# A helical minibinder for a glycerophosphoryl diester phosphodiesterase

The target is a glycerophosphoryl diester phosphodiesterase from Bacteroidota, and the sequence used may be a single domain of it.

Target sequence: MRTKKQLSLAVVALAACTAFTACKTTRSARQTAADPTVFKVGHRGTRGLMPENTIPAMYKGLEVGANTIEFDIHITKDGQVMVYHDASFTPSYTTMPDGKNIPPAERSKYTFYQMNYSDIRSFIIGEKPYPAFPEQQRMRSYAPLLSEMIDSVEAYTKQHHLPPAYYLLEIKSSEKTDGKEQPAPEEYIERMMAVKQLKQLGNRLYVQSFDPRPLQVMHRKYPSIKLGFLTSDKKHTFEQHLEQLGFTPYFYNPAYEMVTPELVKKCHDRHITIVPWTVQTVDEMKKLRSMGVDGIISDYPNKFHEAGL

The starting design is a 73-residue minibinder: MTKFEYMLELYRRFLKKVVYDPDYDEYMEYFLALFERYVDFRSDFDDGVIGIGSEDYEDALDDTIAYLIEFLQ

Predicted structure:
């Protein structure tokens, strides 16, 4: 005589077996992770709390509320891919290896596209107070290789039992500076995609730019990589930006002042994810979320929880 | 007050300190090199140069402010 309890155990066991079998099929769990439901993006890691674009800034962002780290890249003279915002060292938060200030008038001498990475690596980032970010922790850090940053973050999240990080890479490029501060788009993408760590990220890699040209190369050569168009251009419409790009991107990343409920609707009608930058306050985060944005890029990812993200 | 207006207020204090300093030319050259970068990025942004966004000139302005504050301490 079968009891109600024995039938319930058989149903539970069968469901567990099917769930277990489904979990074992196909791909690496880290590479098959779904996109975040809400993109909680730490700008240059966590510029508000740590020296920007450093490995500590990436760790801090993921610790305090980011699911995605945003960062900028450059190509060096010797063809390495490094992490830094400007095309040359920024005197206000970088010092020379001997501890002296970088003379601003000599800044062009420290353009990464004209330097070998071994020299770049010796410069000190984060030791100087930076008043725009008064909560930023001072430390002796450096501009990392892209490969080193990814390897470090992947090890960190695993060791600390954090969710796998998502990566929002910005290509820094301008037609005005081709051959001076960066290679032309085809060579840029070739050198960037030679970094094996990018391929290892699978669906956890996103790529964005203000320059449509490298995005067009990426779309043609790497169609599985999700791309974002960055803009603060109020002179052109959303539709004109899409026309300039020449394809439908995964992200539209406008300056937050450009965001309206109408723009959010236009993005969503085309299945475009809208994630504005750079949103610094809880009140502004709440306002933008109420309009339906799919995430937020902030220097203060520690504020995302309070904002209800 | 805008960030640019704040920078101008710091610049007035900077000038008062450097105008009689024997290193006036060095301090002024340092400031001008930072401020001219803000002007150049702002001009490129206004002209619609591909690849230039508003964060480029905002960051350059932040860098100029950072120098002025460092000097005034």
């Amino acid at each position: 005589m079968r009891t109600k309890k024995q039938l319930s155990l058989a149903v539970v066991a069968l469901a567990a077996c099917t769930a277990f079998t489904a979990c074992k099929t196909t791909r690496s769990a880290r590479q098959t992770a779904a996109d975040p439901t809400v993109f909680k993006v730490g700008h240059r890691g966590t510029r508000g709390l740590m020296p920007e674009n450093t490995i500590p800034a990436m760790y801090k962002g993921l610790e305090v509320g980011a699911n995605t780290i945003e960062f900028d890249i450059h190509i060096t003279k010797d063809g390495q891919v490094m992490v830094y915002h400007d095309a040359s060292f920024t005197p206000s938060y970088t010092t020379m290896p001997d501890g002296k200030n970088i003379p601003p008038a000599e800044r062009s001498k420290y353009t990464f596209y004209q330097m070998n990475y071994s020299d770049i690596r010796s410069f000190i980032i984060g030791e100087k107070p930076y008043p725009a970010f008064p909560e930023q922790q001072r430390m002796r850090s450096y501009a990392p290789l892209l490969s080193e940053m990814i390897d470090s973050v992947e090890a960190y999240t695993k060791q600390h039992h954090l969710p796998p990080a998502y990566y929002l890479l910005e290509i820094k490029s301008s037609e005005k500076t081709d051959g001076k501060e960066q290679p032309a788009p085809e060579e840029y993408i070739e050198r960037m995609m030679a970094v094996k760590q990018l391929k290892q990220l699978g669906n956890r890699l996103y790529v964005q730019s203000f320059d449509p040209r490298p995005l067009q190369v990426m779309h043609r050569k790497y169609p599985s990589i999700k791309l974002g168009f960055l803009t603060s251009d109020k002179k052109h419409t959303f539709e004109q930006h899409l026309e300039q790009l020449g394809f439908t991107p995964y992200f539209y990343n406008p300056a937050y002042e450009m965001v309206t409920p109408e723009l959010v609707k236009k993005c969503h009608d085309r299945h475009i994810t809208i994630v504005p930058w750079t949103v610094q306050t809880v009140d502004e985060m709440k306002k933008l979320r109420s309009m339906g944005v799919d995430g937020i890029i902030s220097d203060y990812p520690n504020k995302f929880h309070e904002a209800g993200l | 007050m805008t960030k640019f207006e704040y920078m101008l207020e710091l610049y007035r204090r900077f000038l008062k300190k450097v105008v009689y300093d024997p290193d006036y030319d060095e301090y002024m050259e340092y400031f001008l090199a930072l401020f001219e970068r803000y002007v150049d990025f702002r001009s490129d942004f206004d002209d619609g140069v591909i690849g230039i966004g508003s964060e480029d000139y905002e960051d350059a302005l932040d860098d100029t402010i950072a120098y002025l504050i460092e000097f005034l301490q």

All structures and effects described here come from computation, and none is measured in an experiment.

The binder meets a mostly loop-built surface with its second and third helices and the loop between them. On helix 2, Tyr30, Ala33 and Leu34 lie against the target's Pro104, and Arg37 pairs with the target's Asp86. The end of that helix and the loop reach target residues 174 to 176 and 232 to 235. On helix 3, Glu55, Asp56 and Asp59 form salt bridges with the target's Arg44, Arg47 and Lys172, while Ala66 and Ile69 rest on the target's Pro131.

Each design below is made from the working design, the best so far, and compared with it. Edited residues are always the binder's.

## Charged positions on helices 2 and 3

The first design carries Val39 to Ala on helix 2 and Glu58 to Arg on helix 3. Neither original residue has a steady contact with the target. Predicted binding is improved, and both edits enter the working design.

Ala39 still makes no lasting contact, but Arg58 forms a salt bridge with the target's Glu257. Placing a positive charge near that carboxylate is the likelier source of the gain, though neither edit is tested alone. Elsewhere, the binder's Tyr30 loses a hydrogen bond to the backbone of target Ile102, and its Ile50 loses contact with target Pro212.

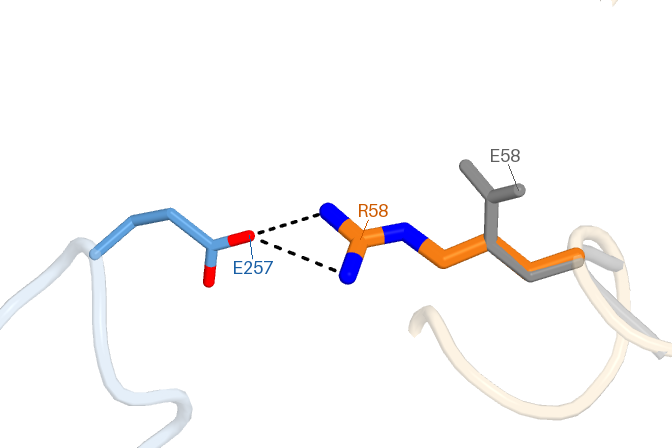
Glu58 to Arg beside the target's Glu257, with the old side chain in gray, the new one in orange and target residues in blue. Each close-up shows one of several predicted models, with close polar atoms joined by dashes; the description keeps to bonds found in a majority of the models.

The next design combines Arg37 to Glu with Asp62 to Tyr. Arg37 bridges to the target's Asp86 and lies against the target's Arg107 despite their shared charge, while Asp62 touches the target's Ala132. This design ranks far lower and is set aside.

The model cannot place it reliably, so there are no new contacts to read. Glu37 would turn the attraction to Asp86 into repulsion, and Tyr62 may be too large for its site. Either could account for the loss.

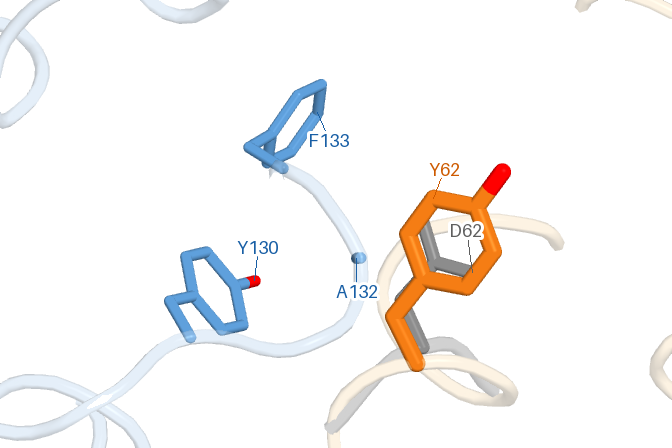
Asp62 to Tyr, with the target's Tyr130, Ala132 and Phe133.

## Helix 2 and the target's Pro104 loop

Tyr30 to Asp replaces an aromatic residue that rests on the target's Pro104. Predicted binding is reduced, and the working design keeps Tyr30.

Asp30 touches the target's Pro103 and Pro104 and hydrogen bonds to the backbone of Ala105. The binder's Asp47, Tyr67 and Glu70 also gain contacts, but its Asp44 loses both packing and a salt bridge with target Lys176, and its Arg37 no longer packs against target Arg107. An aromatic ring is a good partner for proline, and a small carboxylate may seat the helix less well even as new contacts appear.

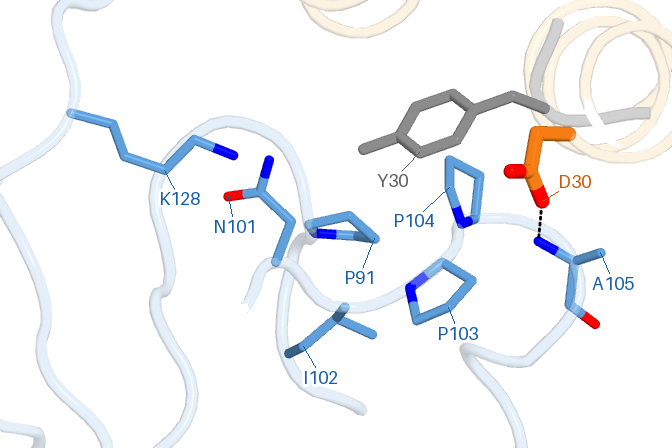
Tyr30 to Asp beside the target's Asn101 to Ala105, with Pro91 and Lys128.

## The connecting loop and helix 3

Gly51 to Tyr and Ser54 to Leu are made together. Gly51, in the loop, only grazes the target's Ser173, Ser174, Phe210 and Asp211. Ser54, at the start of helix 3, makes a backbone hydrogen bond with the target's Ser232. Predicted binding is sharply reduced, and neither edit is kept.

No dependable bound structure emerges. Both edits add bulk where the binder's backbone runs close to the target, so crowding is plausible, though it cannot be assigned to one position.

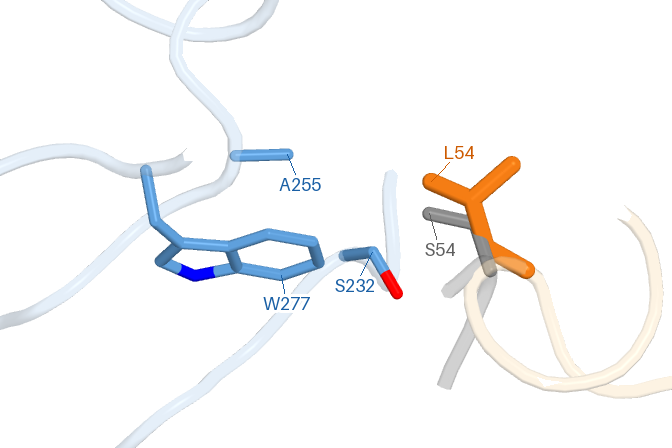
Ser54 to Leu, laid onto the working design's pose, with the target's Ser232, Ala255 and Trp277.

Asp62 to Met, on its own, alters the helix 3 residue that sits against the target's Ala132. The design ranks much lower, so Asp62 stays.

Its position on the target becomes uncertain. This single edit shows that position 62 is sensitive, which its modest contact does not explain. Since both Met and Tyr are larger and less polar than Asp, the site may need a short side chain, a negative charge, or both.

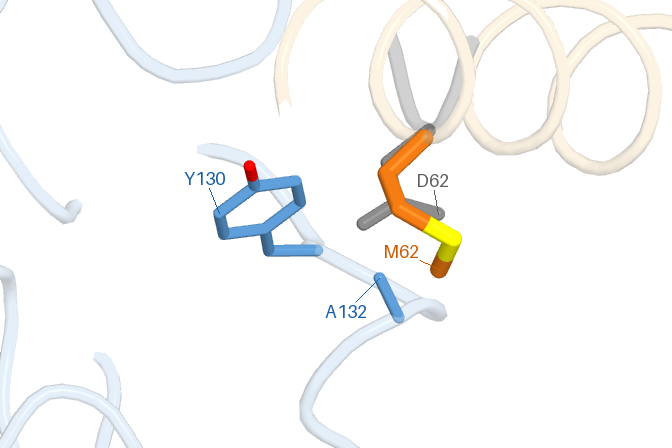
Asp62 to Met, with the target's Tyr130 and Ala132.

Gly53 to Tyr puts a ring on a loop residue that brushes the target's Phe210 and Ser232. The result is a large reduction in predicted binding, and the edit is dropped.

The model finds no convincing way to dock this variant. A lightly touching glycine need not mark a space to fill: it may be what lets the loop approach so closely, or turn with backbone angles that other residues resist.

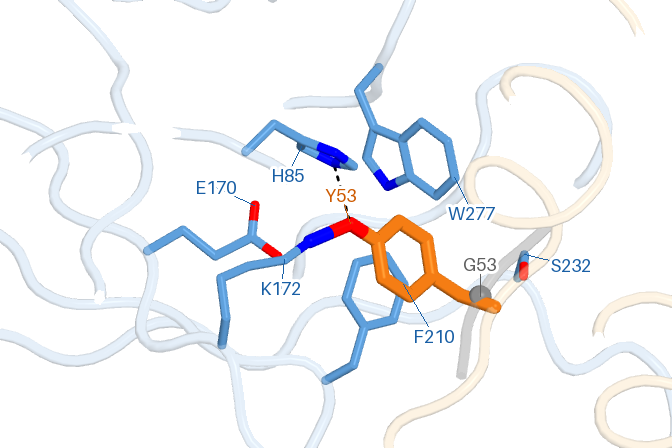
Gly53 to Tyr among the target's His85, Glu170, Lys172, Phe210, Ser232 and Trp277.

## Contacts along helix 2 and the loop

Tyr30 to Ser puts a small, neutral side chain in place of the ring lying on the target's Pro104. This design ranks lower, and Tyr30 is retained.

Ser30 still touches Pro104, and the binder's Glu29, Ser54 and Glu55 gain contacts with target Ala105, Trp277 and Thr278, respectively. However, its Asp44 and Val49 stop packing against target Lys176, and its Ile50 loses a backbone hydrogen bond with target Ser174. Both Ser and Asp at position 30 disturb contacts at Lys176, which suggests that the ring helps set how the whole binder sits.

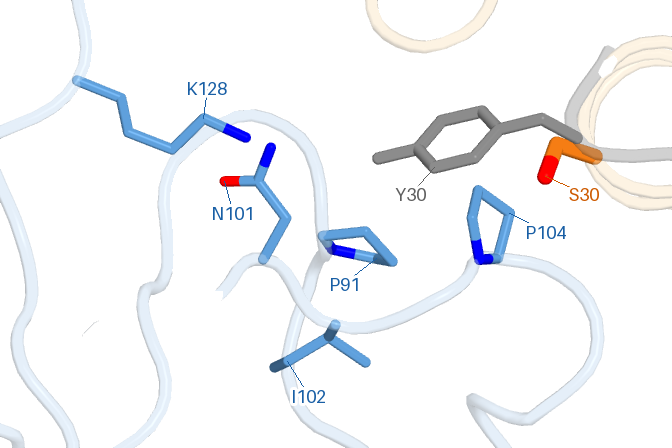
Tyr30 to Ser, with the target's Pro91, Asn101, Ile102, Pro104 and Lys128.

Another design pairs Arg37 to Pro with Ile50 to Tyr. Arg37 supplies the salt bridge to the target's Asp86, and Ile50 has the backbone hydrogen bond with target Ser174 and packs against target Asp211. Predicted binding is greatly reduced, leaving the working design as it is.

The modelled complex is too uncertain to inspect. Proline removes the charge and tends to break a helix, while tyrosine may crowd the loop. Their effects cannot be separated here.

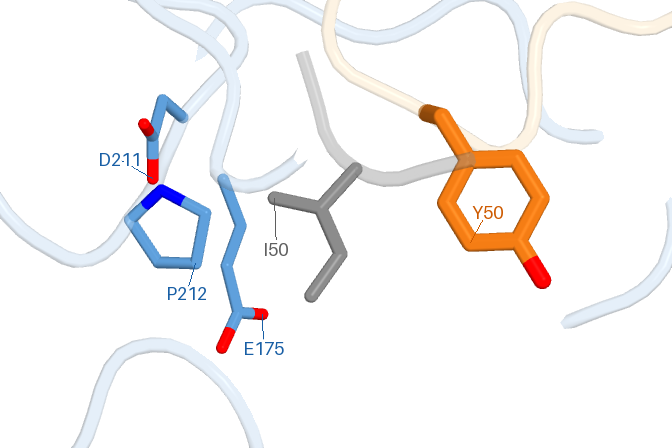
Ile50 to Tyr, with the target's Glu175, Asp211 and Pro212.

Gly53 to Val places a compact, branched side chain at the loop position that skims the target's Phe210 and Ser232. It ranks far below the working design and is not carried forward.

As with tyrosine, no trustworthy placement is found. Two side chains of quite different size each produce a large loss, so this position probably depends on glycine's minimal size or its backbone freedom.

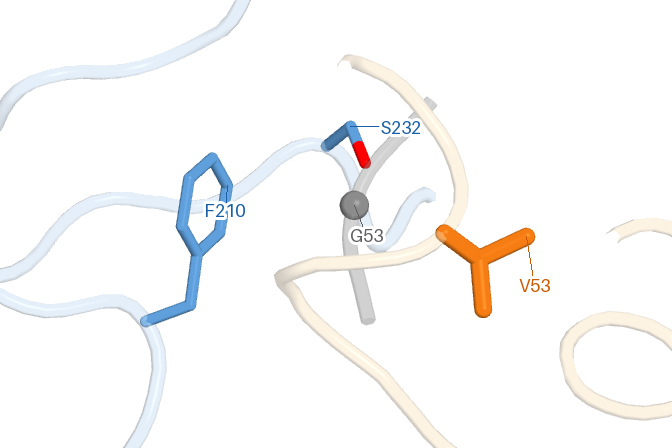
Gly53 to Val, with the target's Phe210 and Ser232.

Glu9 to Asp comes together with Val49 to Tyr. Glu9, on helix 1, has no steady target contact, and Val49 leans on the target's Lys176. With this pair, predicted binding is reduced, and both edits are discarded.

Asp9 remains without a target partner, and Tyr49 packs against Lys176 as valine does. The contacts do not explain the decline. The larger ring finds no additional partner, and Asp is less favorable than Glu in a helix, so either edit may contribute.

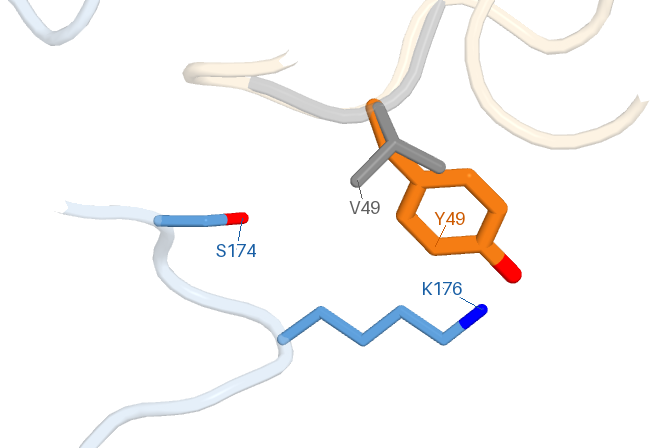
Val49 to Tyr, with the target's Ser174 and Lys176.

## The charged face of helix 3 and the neighboring loop

Asp59 to Asn is combined with Asp62 to Phe. Asp59 bridges to the target's Arg44 and Arg47, although it also lies near the like-charged target Asp86. Asp62 contacts target Ala132. The pair ranks far lower, and both aspartates remain.

No reliable binding mode is predicted. Asn keeps the size of Asp but gives up the charge behind two salt bridges. Phe62 is also a suspect, given what Met does alone at that position, so the cost of Asn59 itself is unknown.

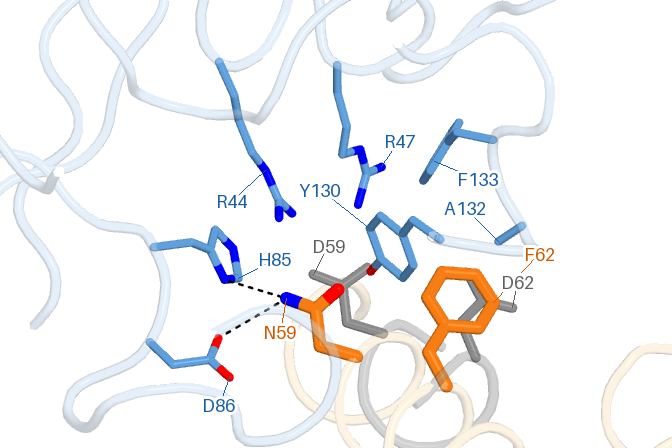
Asp59 to Asn and Asp62 to Phe, with the target's Arg44, Arg47, His85, Asp86, Tyr130, Ala132 and Phe133.

Phe45 to Tyr and Gly51 to Arg flank the start of the loop. Phe45 packs against the target's Ser232, and Gly51 passes lightly over target Ser173, Ser174, Phe210 and Asp211. Predicted binding is steeply reduced, and the pair is left behind.

The binder has no well-defined position on the target. Tyr45 adds only a hydroxyl, whereas Arg51 adds a long side chain where there was none. Both designs that replace Gly51 lose heavily, which points toward the glycine, although each carries a second edit.

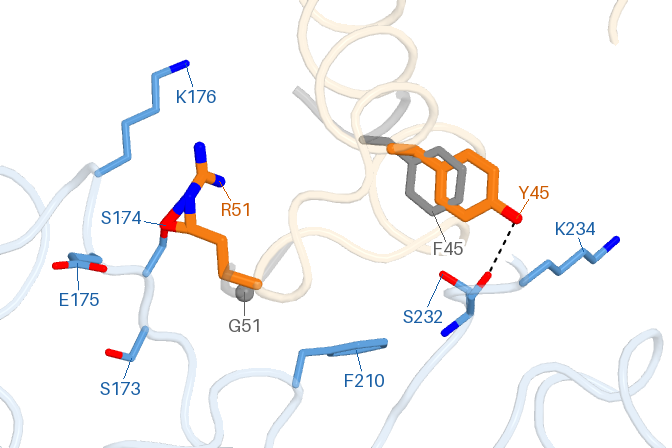
Gly51 to Arg and Phe45 to Tyr, with the target's Ser173 to Lys176, Phe210, Ser232 and Lys234.

Ile50 to Thr changes the loop residue that hydrogen bonds through the backbone with target Ser174 and packs against target Asp211. The design ranks higher and becomes the working design, now carrying Ala39, Thr50 and Arg58.

Thr50 keeps the hydrogen bond and gives up the Asp211 contact, while the binder's Glu29 gains a contact with target Ala105. Threonine is branched like isoleucine but smaller and polar. It probably suits this polar stretch better than a hydrocarbon side chain pressed against a carboxylate.

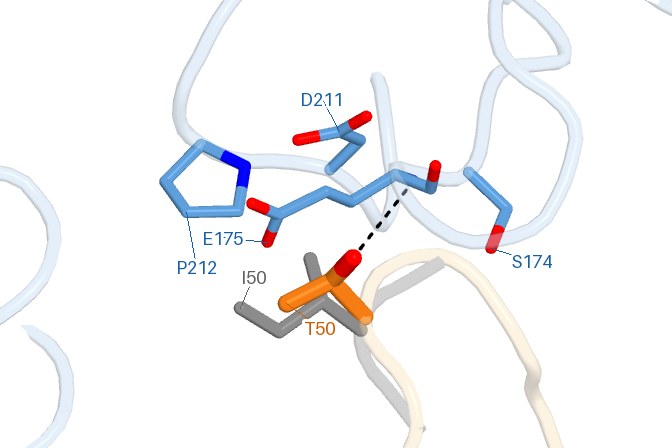
Ile50 to Thr, with the target's Ser174, Glu175, Asp211 and Pro212.

Thr50 to His is tried with Glu55 to Asp. Thr50 holds the backbone hydrogen bond with target Ser174. Glu55 forms a salt bridge with target Arg44, hydrogen bonds to His85 and packs against Trp277, close to the target's like-charged Glu170. Predicted binding is reduced, so Thr50 and Glu55 stay.

His50 keeps the hydrogen bond and adds contact with target Pro212. Asp55 retains His85 and Trp277 and touches target Phe210, but its salt bridge is now with target Lys172 instead of Arg44. The shorter acid may fail to reach Arg44, or histidine may be too bulky for the loop. This design cannot distinguish the two.

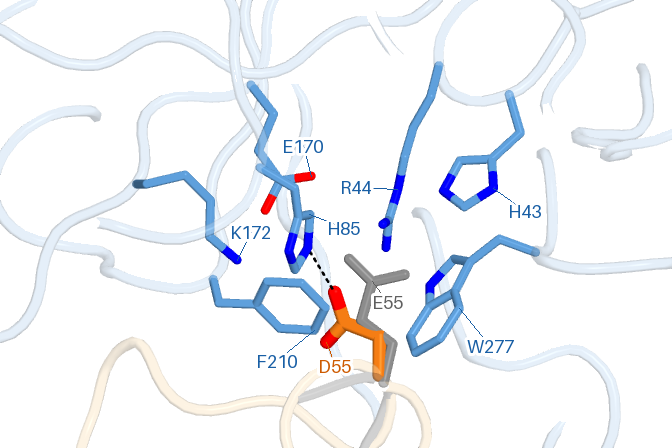
Glu55 to Asp among the target's His43, Arg44, His85, Glu170, Lys172, Phe210 and Trp277.

Glu55 to Lys and Asp59 to Tyr replace two acids that both pair with the target's Arg44, with Asp59 also reaching target Arg47. The design ranks far lower and is not adopted.

The model gives no credible complex. Together the edits remove the salt bridges to both arginines and bring a positive charge and a bulky ring toward them. That probably outweighs any benefit of lysine near the target's Glu170.

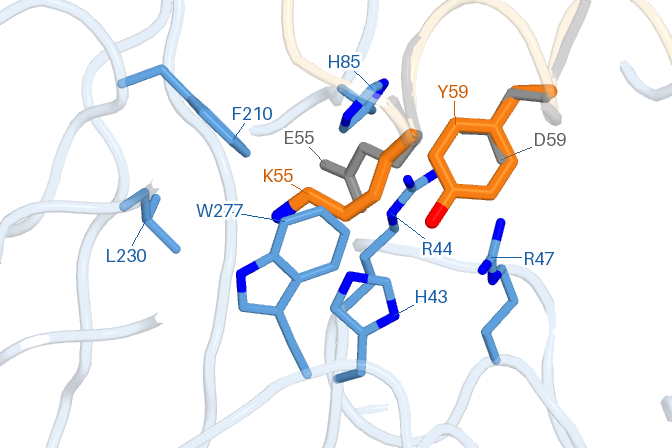
Glu55 to Lys and Asp59 to Tyr, laid onto the working design's pose, with the target's His43, Arg44, Arg47, His85, Phe210 and Trp277.

## The resulting interface

The best design overall carries Val39 to Ala, Ile50 to Thr and Glu58 to Arg. It ranks higher than the starting design, and its interface is predicted with confidence.

Final sequence: MTKFEYMLELYRRFLKKVVYDPDYDEYMEYFLALFERYADFRSDFDDGVTGIGSEDYRDALDDTIAYLIEFLQ

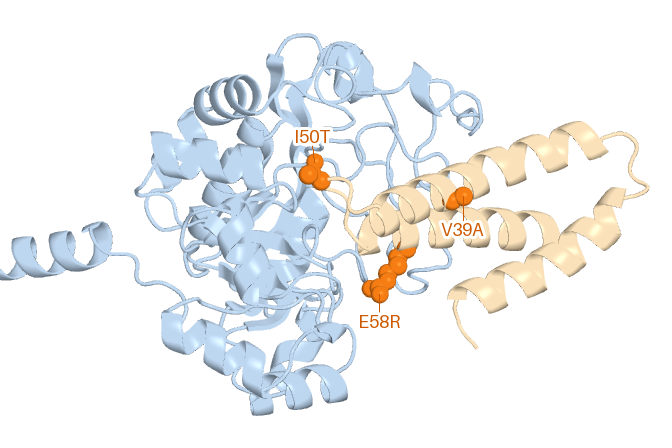
The whole final complex, with the target in pale blue, the binder in pale orange and the side chains that differ from the start as orange spheres.

## What the predictions favor

The predictions favor a binder that matches the target's charges. Glu55 and Asp59 face the target's Arg44 and Arg47, Asp56 pairs with target Lys172, and Asp44 with target Lys176. In the other direction, Arg37 meets target Asp86 and Arg58 meets target Glu257. The case for these residues rests on modelled contacts and paired edits, and Asp44 and Asp56 are never varied.

Single edits give firmer guidance. They favor the aromatic Tyr30 against the target's Pro104, glycine at position 53, the small polar Thr50 by target Ser174, and the short acidic Asp62 by target Ala132. Paired edits also suggest keeping Gly51.

The changes to avoid, by these predictions, are added bulk in the connecting loop or at position 62, a small polar residue in place of Tyr30, and removing or reversing the charges that form salt bridges. Extra contacts alone are a poor guide on this surface, where a close-fitting loop and well-placed charges appear to matter more.